Student: The target is a bacterial HNH domain-containing protein: MQCGLCQREMENLTVHHLIPKQKDGAKGPKVDICSACHRQVHALFDNARLAQELNTVEKLQEEPQMKKFLAWVRKQKPDKRIKVNR

The starting antibody Fv, numbered sequentially along each chain, is: VH: EVQLVQSGAEVKKPGSSVKVSCKASGGSFSVLNISWVRQAPGQGLEWMGGINLLFDTINYAQKFQGRVTITADESTSTAYMELSSLRSEDTAVYYCARIFLPYTTGGTSWGQGTLVTVSS VL: NFMLTQPHSVSESPGKTVTISCTRSSGSIFKSYVYWYQQRPGSAPTTVIYRFDERPSGVPDRFSGSIDSSSNSASLTISGLKTEDEADYYCQSYDSSSQIAVFGGGTKLTVL

Structure prediction before any mutation:
Amino acid sequence: MQCGLCQREMENLTVHHLIPKQKDGAKGPKVDICSACHRQVHALFDNARLAQELNTVEKLQEEPQMKKFLAWVRKQKPDKRIKVNR
Amino acid sequence: EVQLVQSGAEVKKPGSSVKVSCKASGGSFSVLNISWVRQAPGQGLEWMGGINLLFDTINYAQKFQGRVTITADESTSTAYMELSSLRSEDTAVYYCARIFLPYTTGGTSWGQGTLVTVSS
Amino acid sequence: NFMLTQPHSVSESPGKTVTISCTRSSGSIFKSYVYWYQQRPGSAPTTVIYRFDERPSGVPDRFSGSIDSSSNSASLTISGLKTEDEADYYCQSYDSSSQIAVFGGGTKLTVL
């Protein structure tokens, strides 16, 4: 299955709510992403910014810090443990 | 919403080339994945290739390898597909489309299609 | 390196339910997302199902998608058929090893 952010082929994906549940996102749009991308999203952005500014896959992909991470992580093997920071 | 608008119909002679344009609007061009799909008269959809602008990668269907060239111009938000050494069996409607979308929002987009007729 | 096989045509009466199959020839149907497109005569395709079973905004809930591992297939189900549903329907997936898209051969739906 392909990760919705880094597009690597993964055995397992997690669900990211593009609008966080705390911001009325429980029934809103979702994307399946790998654990590395999911951890990085929450390491970089708080829920308010996710709901207001980064509420589509495209907005996440074009955000400068996320774009840097995606360019790097896509070159990593799917089973490699990825340390996230920020 | 991303919208895709293609260049107009073309009539070409065998052995020549055609270059079809696909202008994207309503989103960020730099993260799009744009495919080219053709449909010969009375036939099904056939994927030719695609460009992943997020990662600057291009993939071609084996049948078209060596004859098709996909490019993009970020300054005009336009993707291009060029098919060379045209034959009569290349007569088809050519679509650009977003068909590799690994997310639940935004849906897919199809251009209106470009009829390319190859005749002597 | 796989094919998606669809029936050439299906027909059913208005108000009834039709199911269009899409069988993957090799590898598991779960390996890659399956998409469904509707194409009316003279028009570009439009998406009715993406990511196996999800509907884009504006697609009626009478359109549904499913997958079945035992038959290695995806299905498009259209309930409460309307004459406007008469179209060609294509499934599409991708081959992750070669990074190519694969379309089924298409199914002509006739609503009698």

Tutor: All the structures and binding effects we discuss are computed predictions, not measurements.

Student: Would light-chain K31F, in CDR-L1, disrupt binding to the target?

Tutor: Yes, predicted binding weakens. K31 makes a backbone-to-backbone hydrogen bond with target M1, and the variant has no reliable modelled pose. Phenylalanine has the same backbone groups, so that bond alone doesn't explain the loss. The start remains the parent sequence, on which the next swap is made.

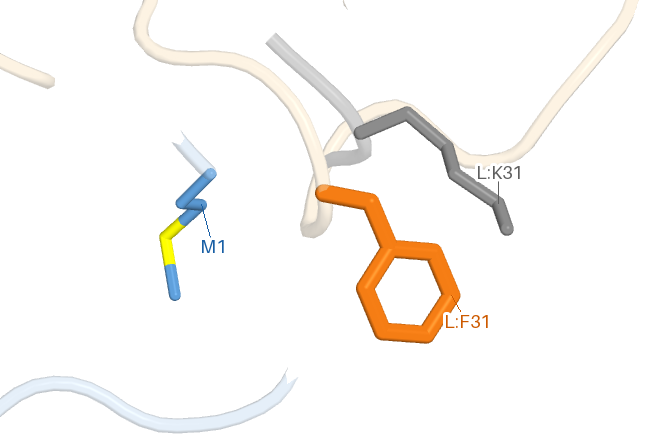
Light-chain K31F beside target M1, with the old side chain gray, the new one orange and the target blue. Only one of the repeated predictions is pictured each time, with dashes for its possible hydrogen bonds; a bond that most other predictions lack is treated as absent in the text.

Student: Does heavy-chain N52Q, in CDR-H2, improve complementarity at the interface?

Tutor: No, predicted binding is far worse. N52 hydrogen-bonds to target Q7. Glutamine keeps the amide but adds a methylene, which may overshoot that partner, though the variant can't be placed with confidence. N52 stays.

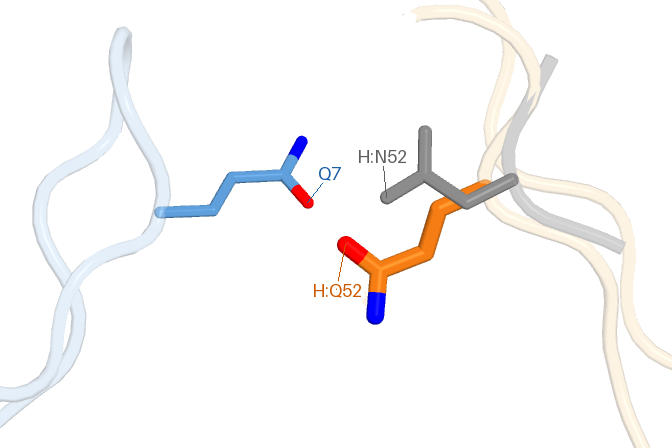
Heavy-chain N52Q with target Q7.

Student: Does heavy-chain R98L, in CDR-H3, help or hurt?

Tutor: It hurts badly in the prediction. R98 forms a salt bridge with target E58. The variant's pose is uncertain, but leucine is shorter and uncharged, so losing that pairing is the likely cost. We keep R98.

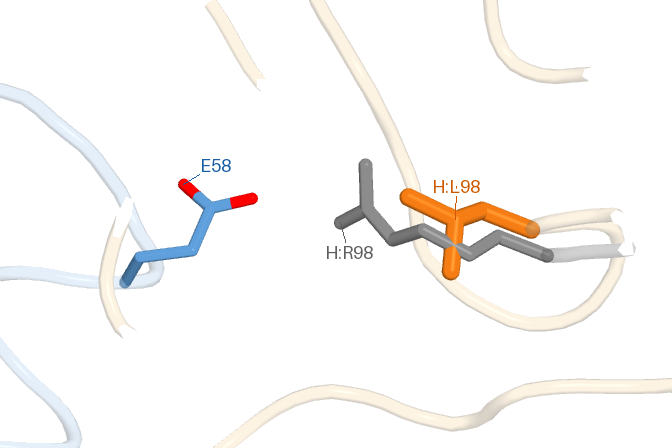
Heavy-chain R98L with target E58.

Student: I'd welcome your opinion on whether heavy-chain Y103G, also in CDR-H3, pushes affinity up or down.

Tutor: Up, as modelled. The tyrosine rests against target V57, whereas glycine only grazes target G4, K30, V31 and D32. However, heavy-chain T105 now packs against target K30, and light-chain R51 hydrogen-bonds to that lysine's backbone. Removing the ring may let the loop settle more comfortably. This swap enters the parent sequence.

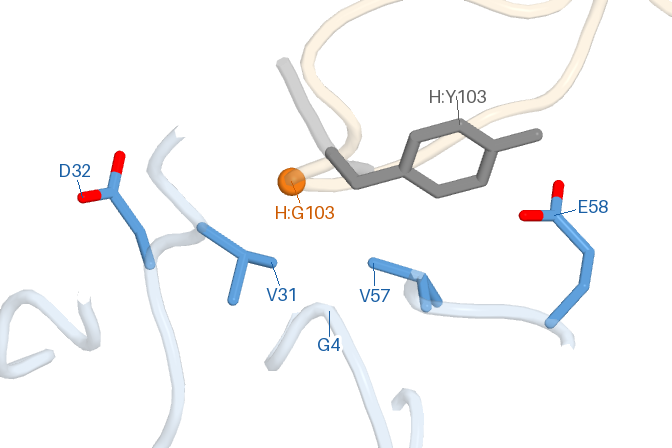
Heavy-chain Y103G among target G4, V31, D32, V57 and E58.

Student: Would heavy-chain S28T, in CDR-H1, disrupt binding?

Tutor: No, predicted binding looks undisturbed. Both residues carry a hydroxyl, and both touch and hydrogen-bond to target E62. Other contacts shuffle: for instance, light-chain K31 gains a backbone bond to target M1, while light-chain R51 loses its salt bridge with target D32. With no net gain, S28 stays.

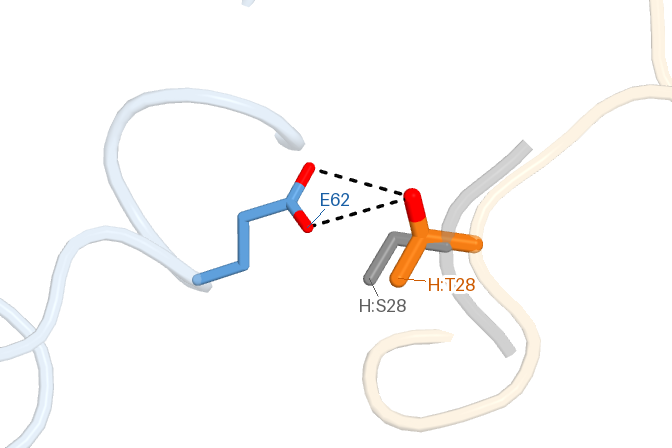
Heavy-chain S28T with target E62.

Student: Does heavy-chain T104D, in CDR-H3, improve the fit with the target?

Tutor: No, computed binding worsens sharply. In the parent sequence, T104 only brushes target V31 and V57. Aspartate packs against target K30 and hydrogen-bonds to its backbone, but light-chain R51 loses its own bond there. That trade, or the cost of stripping water from a carboxylate, may outweigh the new contacts. We keep T104.

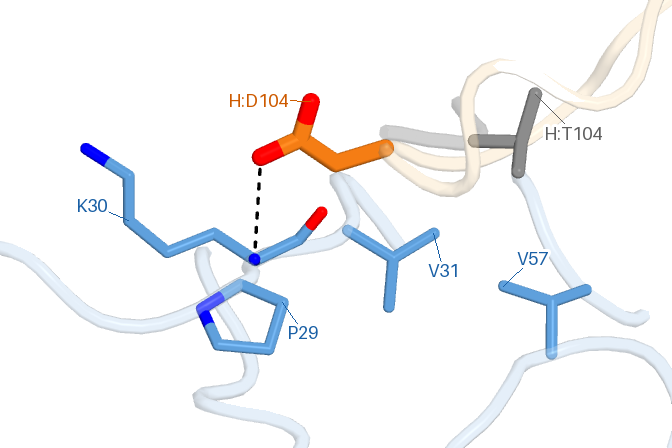
Heavy-chain T104D near target P29, K30, V31 and V57.

Student: Does light-chain F30G, in CDR-L1, help or hurt?

Tutor: It helps predicted binding. Either residue has only marginal contact with target M1, so the contacts don't explain the gain. Glycine might allow a more suitable loop shape, but that is conjecture. The parent sequence now carries light-chain F30G alongside heavy-chain Y103G.

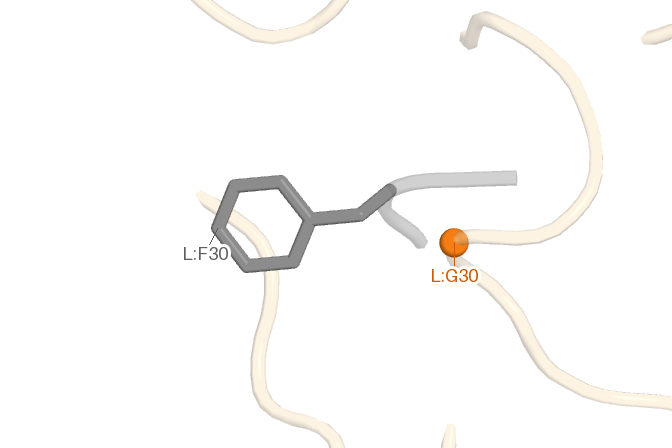
Light-chain F30G, with no target residue near enough to be drawn.

Student: In your view, does heavy-chain N52S push affinity up or down?

Tutor: Far down, by the prediction. Serine scarcely reaches target Q7, and the asparagine's hydrogen bond disappears. A new contact between heavy-chain L54 and target K67 doesn't compensate. Together with the glutamine step, this suggests the position needs a polar group at just asparagine's reach, and N52 stays.

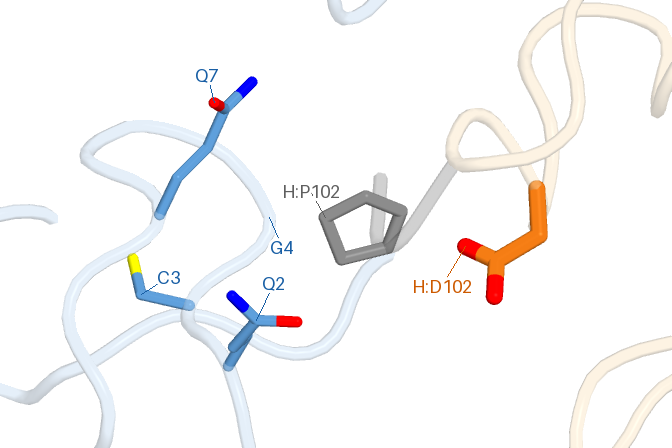
Heavy-chain P102D, laid onto the earlier design's pose, with target Q2, C3, G4 and Q7.

Student: And heavy-chain P102D, the CDR-H3 step that comes just before N52S: would it disrupt binding?

Tutor: Yes, predicted binding is severely disrupted relative to the same parent sequence. P102 lies against target Q2, and no dependable pose emerges with aspartate. Proline's ring restricts the backbone, so a flexible, charged replacement may cost both loop shape and packing. We keep P102 as well as N52.

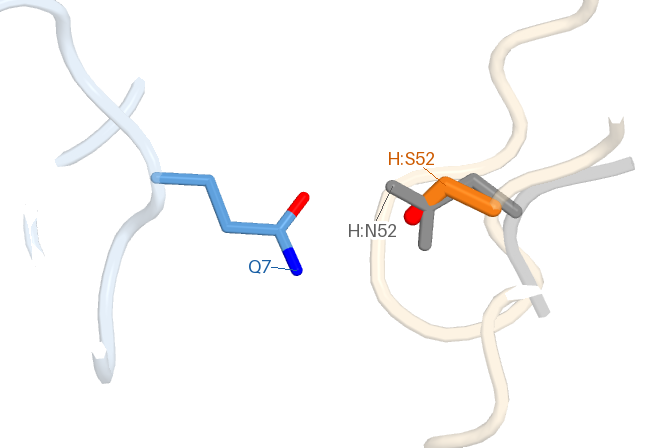
Heavy-chain N52S with target Q7.

Student: Does heavy-chain T57E, in CDR-H2, improve complementarity?

Tutor: Yes, modelled binding improves. Threonine hardly meets target R74, while the longer, negatively charged glutamate forms a salt bridge with this helix residue. Heavy-chain L54 also gains packing against target K67. The charge pairing probably drives the gain, and T57E joins the parent sequence.

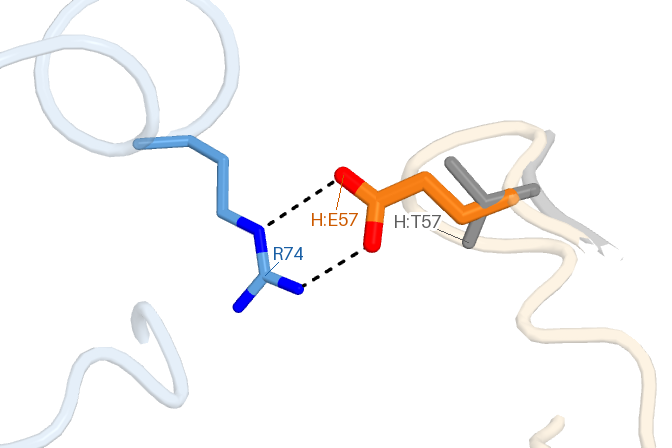
Heavy-chain T57E with target R74.

Student: Does light-chain S96G, in CDR-L3, help or hurt?

Tutor: Neither, according to the prediction. S96 sits against target Q2 and E9 and hydrogen-bonds to E9, whereas glycine merely skims both. That bond seems to add little, perhaps because water serves E9 about as well. The parent sequence keeps S96.

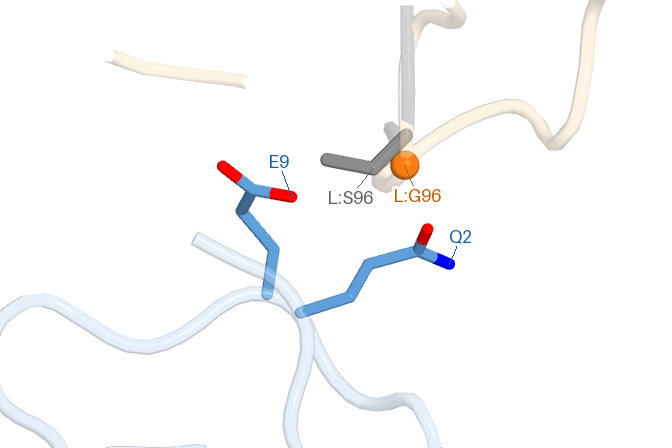
Light-chain S96G with target Q2 and E9.

Student: Which way does heavy-chain V31M, in CDR-H1, push affinity?

Tutor: Predicted affinity goes down steeply. Valine nestles against E58, Q61 and E62 on a helical part of the target. Methionine keeps Q61 and E62 but loses E58, and heavy-chain L54 comes away from target K67. A compact, branched side chain appears to suit this surface better than a long, flexible one. Valine stays.

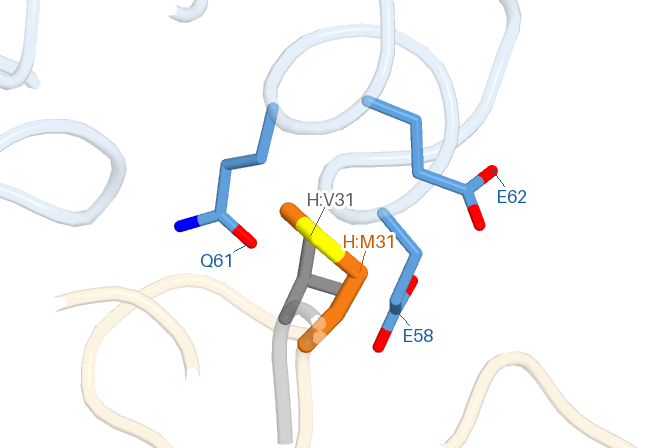
Heavy-chain V31M with target E58, Q61 and E62.

Student: Would heavy-chain L54W, in CDR-H2, disrupt binding?

Tutor: Yes, a large loss is predicted. Tryptophan packs against target Q61 and K67, as leucine does, but heavy-chain F55 loses target L70 and heavy-chain P102 loses target Q7. The bulky ring may keep its own contacts while nudging other residues out of place. We keep L54.

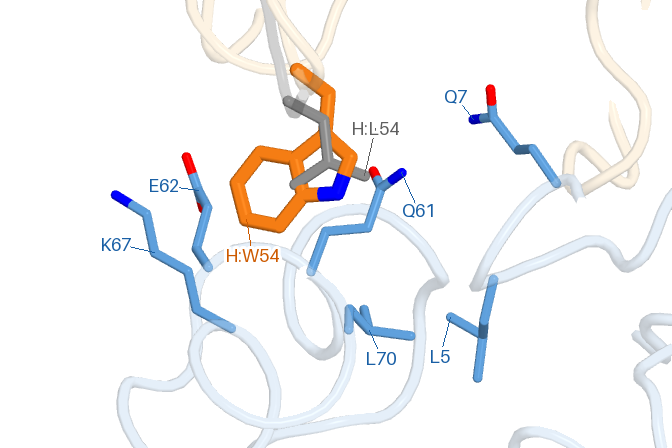
Heavy-chain L54W among target L5, Q7, Q61, E62, K67 and L70.

Student: Does heavy-chain G103Y, restoring the tyrosine, improve the fit now?

Tutor: No, computed binding worsens. Glycine lightly touches target G4, V31 and V57. Tyrosine packs against G4, but heavy-chain P102 loses its contact with target Q7. Both directions of this swap therefore favor glycine, plausibly because the ring crowds the loop. G103 stays.

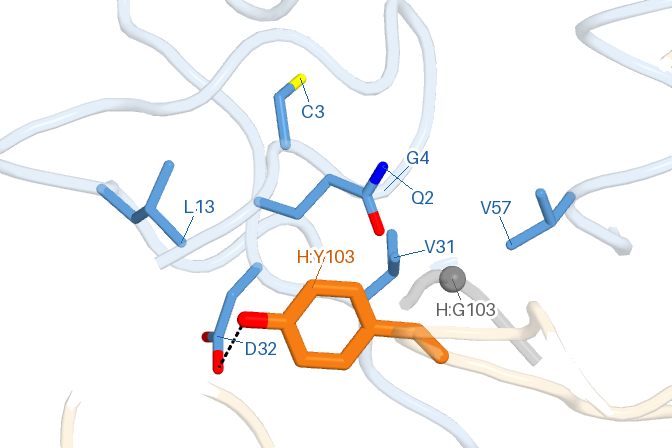
Heavy-chain G103Y among target Q2, C3, G4, L13, V31, D32 and V57.

Student: Does light-chain Y94D, in CDR-L3, help or hurt?

Tutor: It hurts predicted binding. Tyrosine both packs against and hydrogen-bonds to target Q2, which the short aspartate hardly reaches. Light-chain S98 picks up Q2 and heavy-chain P102 trades target Q7 for G4, but heavy-chain L54 loses target K67 and light-chain Y33 loses its bond to target D32. The tyrosine seems to support contacts beyond its own, and it stays.

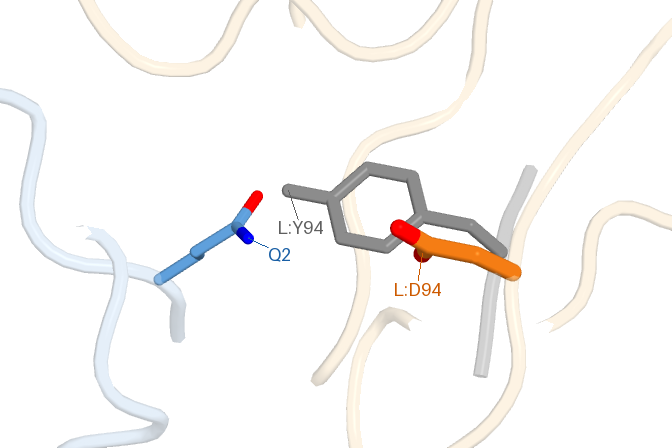
Light-chain Y94D with target Q2.

Student: Which design comes out best overall?

Tutor: The one combining heavy-chain Y103G and T57E with light-chain F30G. It is predicted to bind far better than the start, with a confidently modelled interface: VH: EVQLVQSGAEVKKPGSSVKVSCKASGGSFSVLNISWVRQAPGQGLEWMGGINLLFDEINYAQKFQGRVTITADESTSTAYMELSSLRSEDTAVYYCARIFLPGTTGGTSWGQGTLVTVSS VL: NFMLTQPHSVSESPGKTVTISCTRSSGSIGKSYVYWYQQRPGSAPTTVIYRFDERPSGVPDRFSGSIDSSSNSASLTISGLKTEDEADYYCQSYDSSSQIAVFGGGTKLTVL

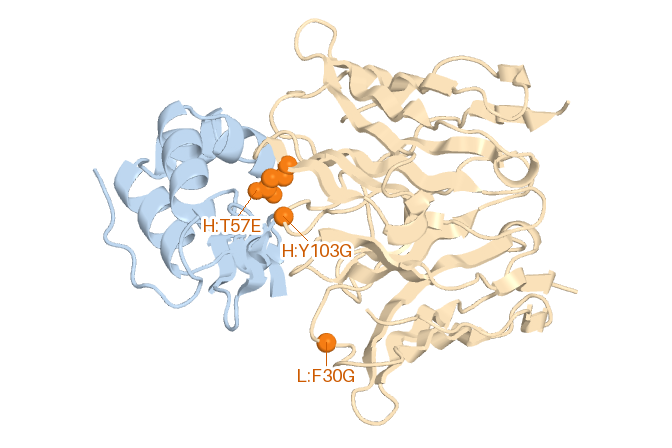
The whole final complex, with the target pale blue, the binder pale orange and the side chains that differ from the start as orange spheres.

Student: What does this target want from a binder?

Tutor: The predictions favor matched charges on its helices, with heavy-chain R98 facing target E58 and heavy-chain E57 facing target R74. Along its N-terminal stretch, they favor the short amide of heavy-chain N52 at target Q7, the aromatic ring and hydroxyl of light-chain Y94 at target Q2, and rigid heavy-chain P102 against both. Around target Q61, they favor the modestly sized hydrophobic side chains of heavy-chain V31 and L54.

Heavy-chain F55 also covers target C6, Q7, L70 and R74, and light-chain Y33 and F52 meet target M1, though no step tests these aromatics. Glycine is preferred to the aromatic residues tried at heavy-chain 103 and light-chain 30, while heavy-chain 28 tolerates threonine and light-chain 96 tolerates glycine.

On the heavy chain, the predictions argue against changing the reach at 52, removing the charge at 98, adding bulk at 31 or 54, and placing aspartate at 102 or 104. Aspartate is likewise disfavored at light-chain 94.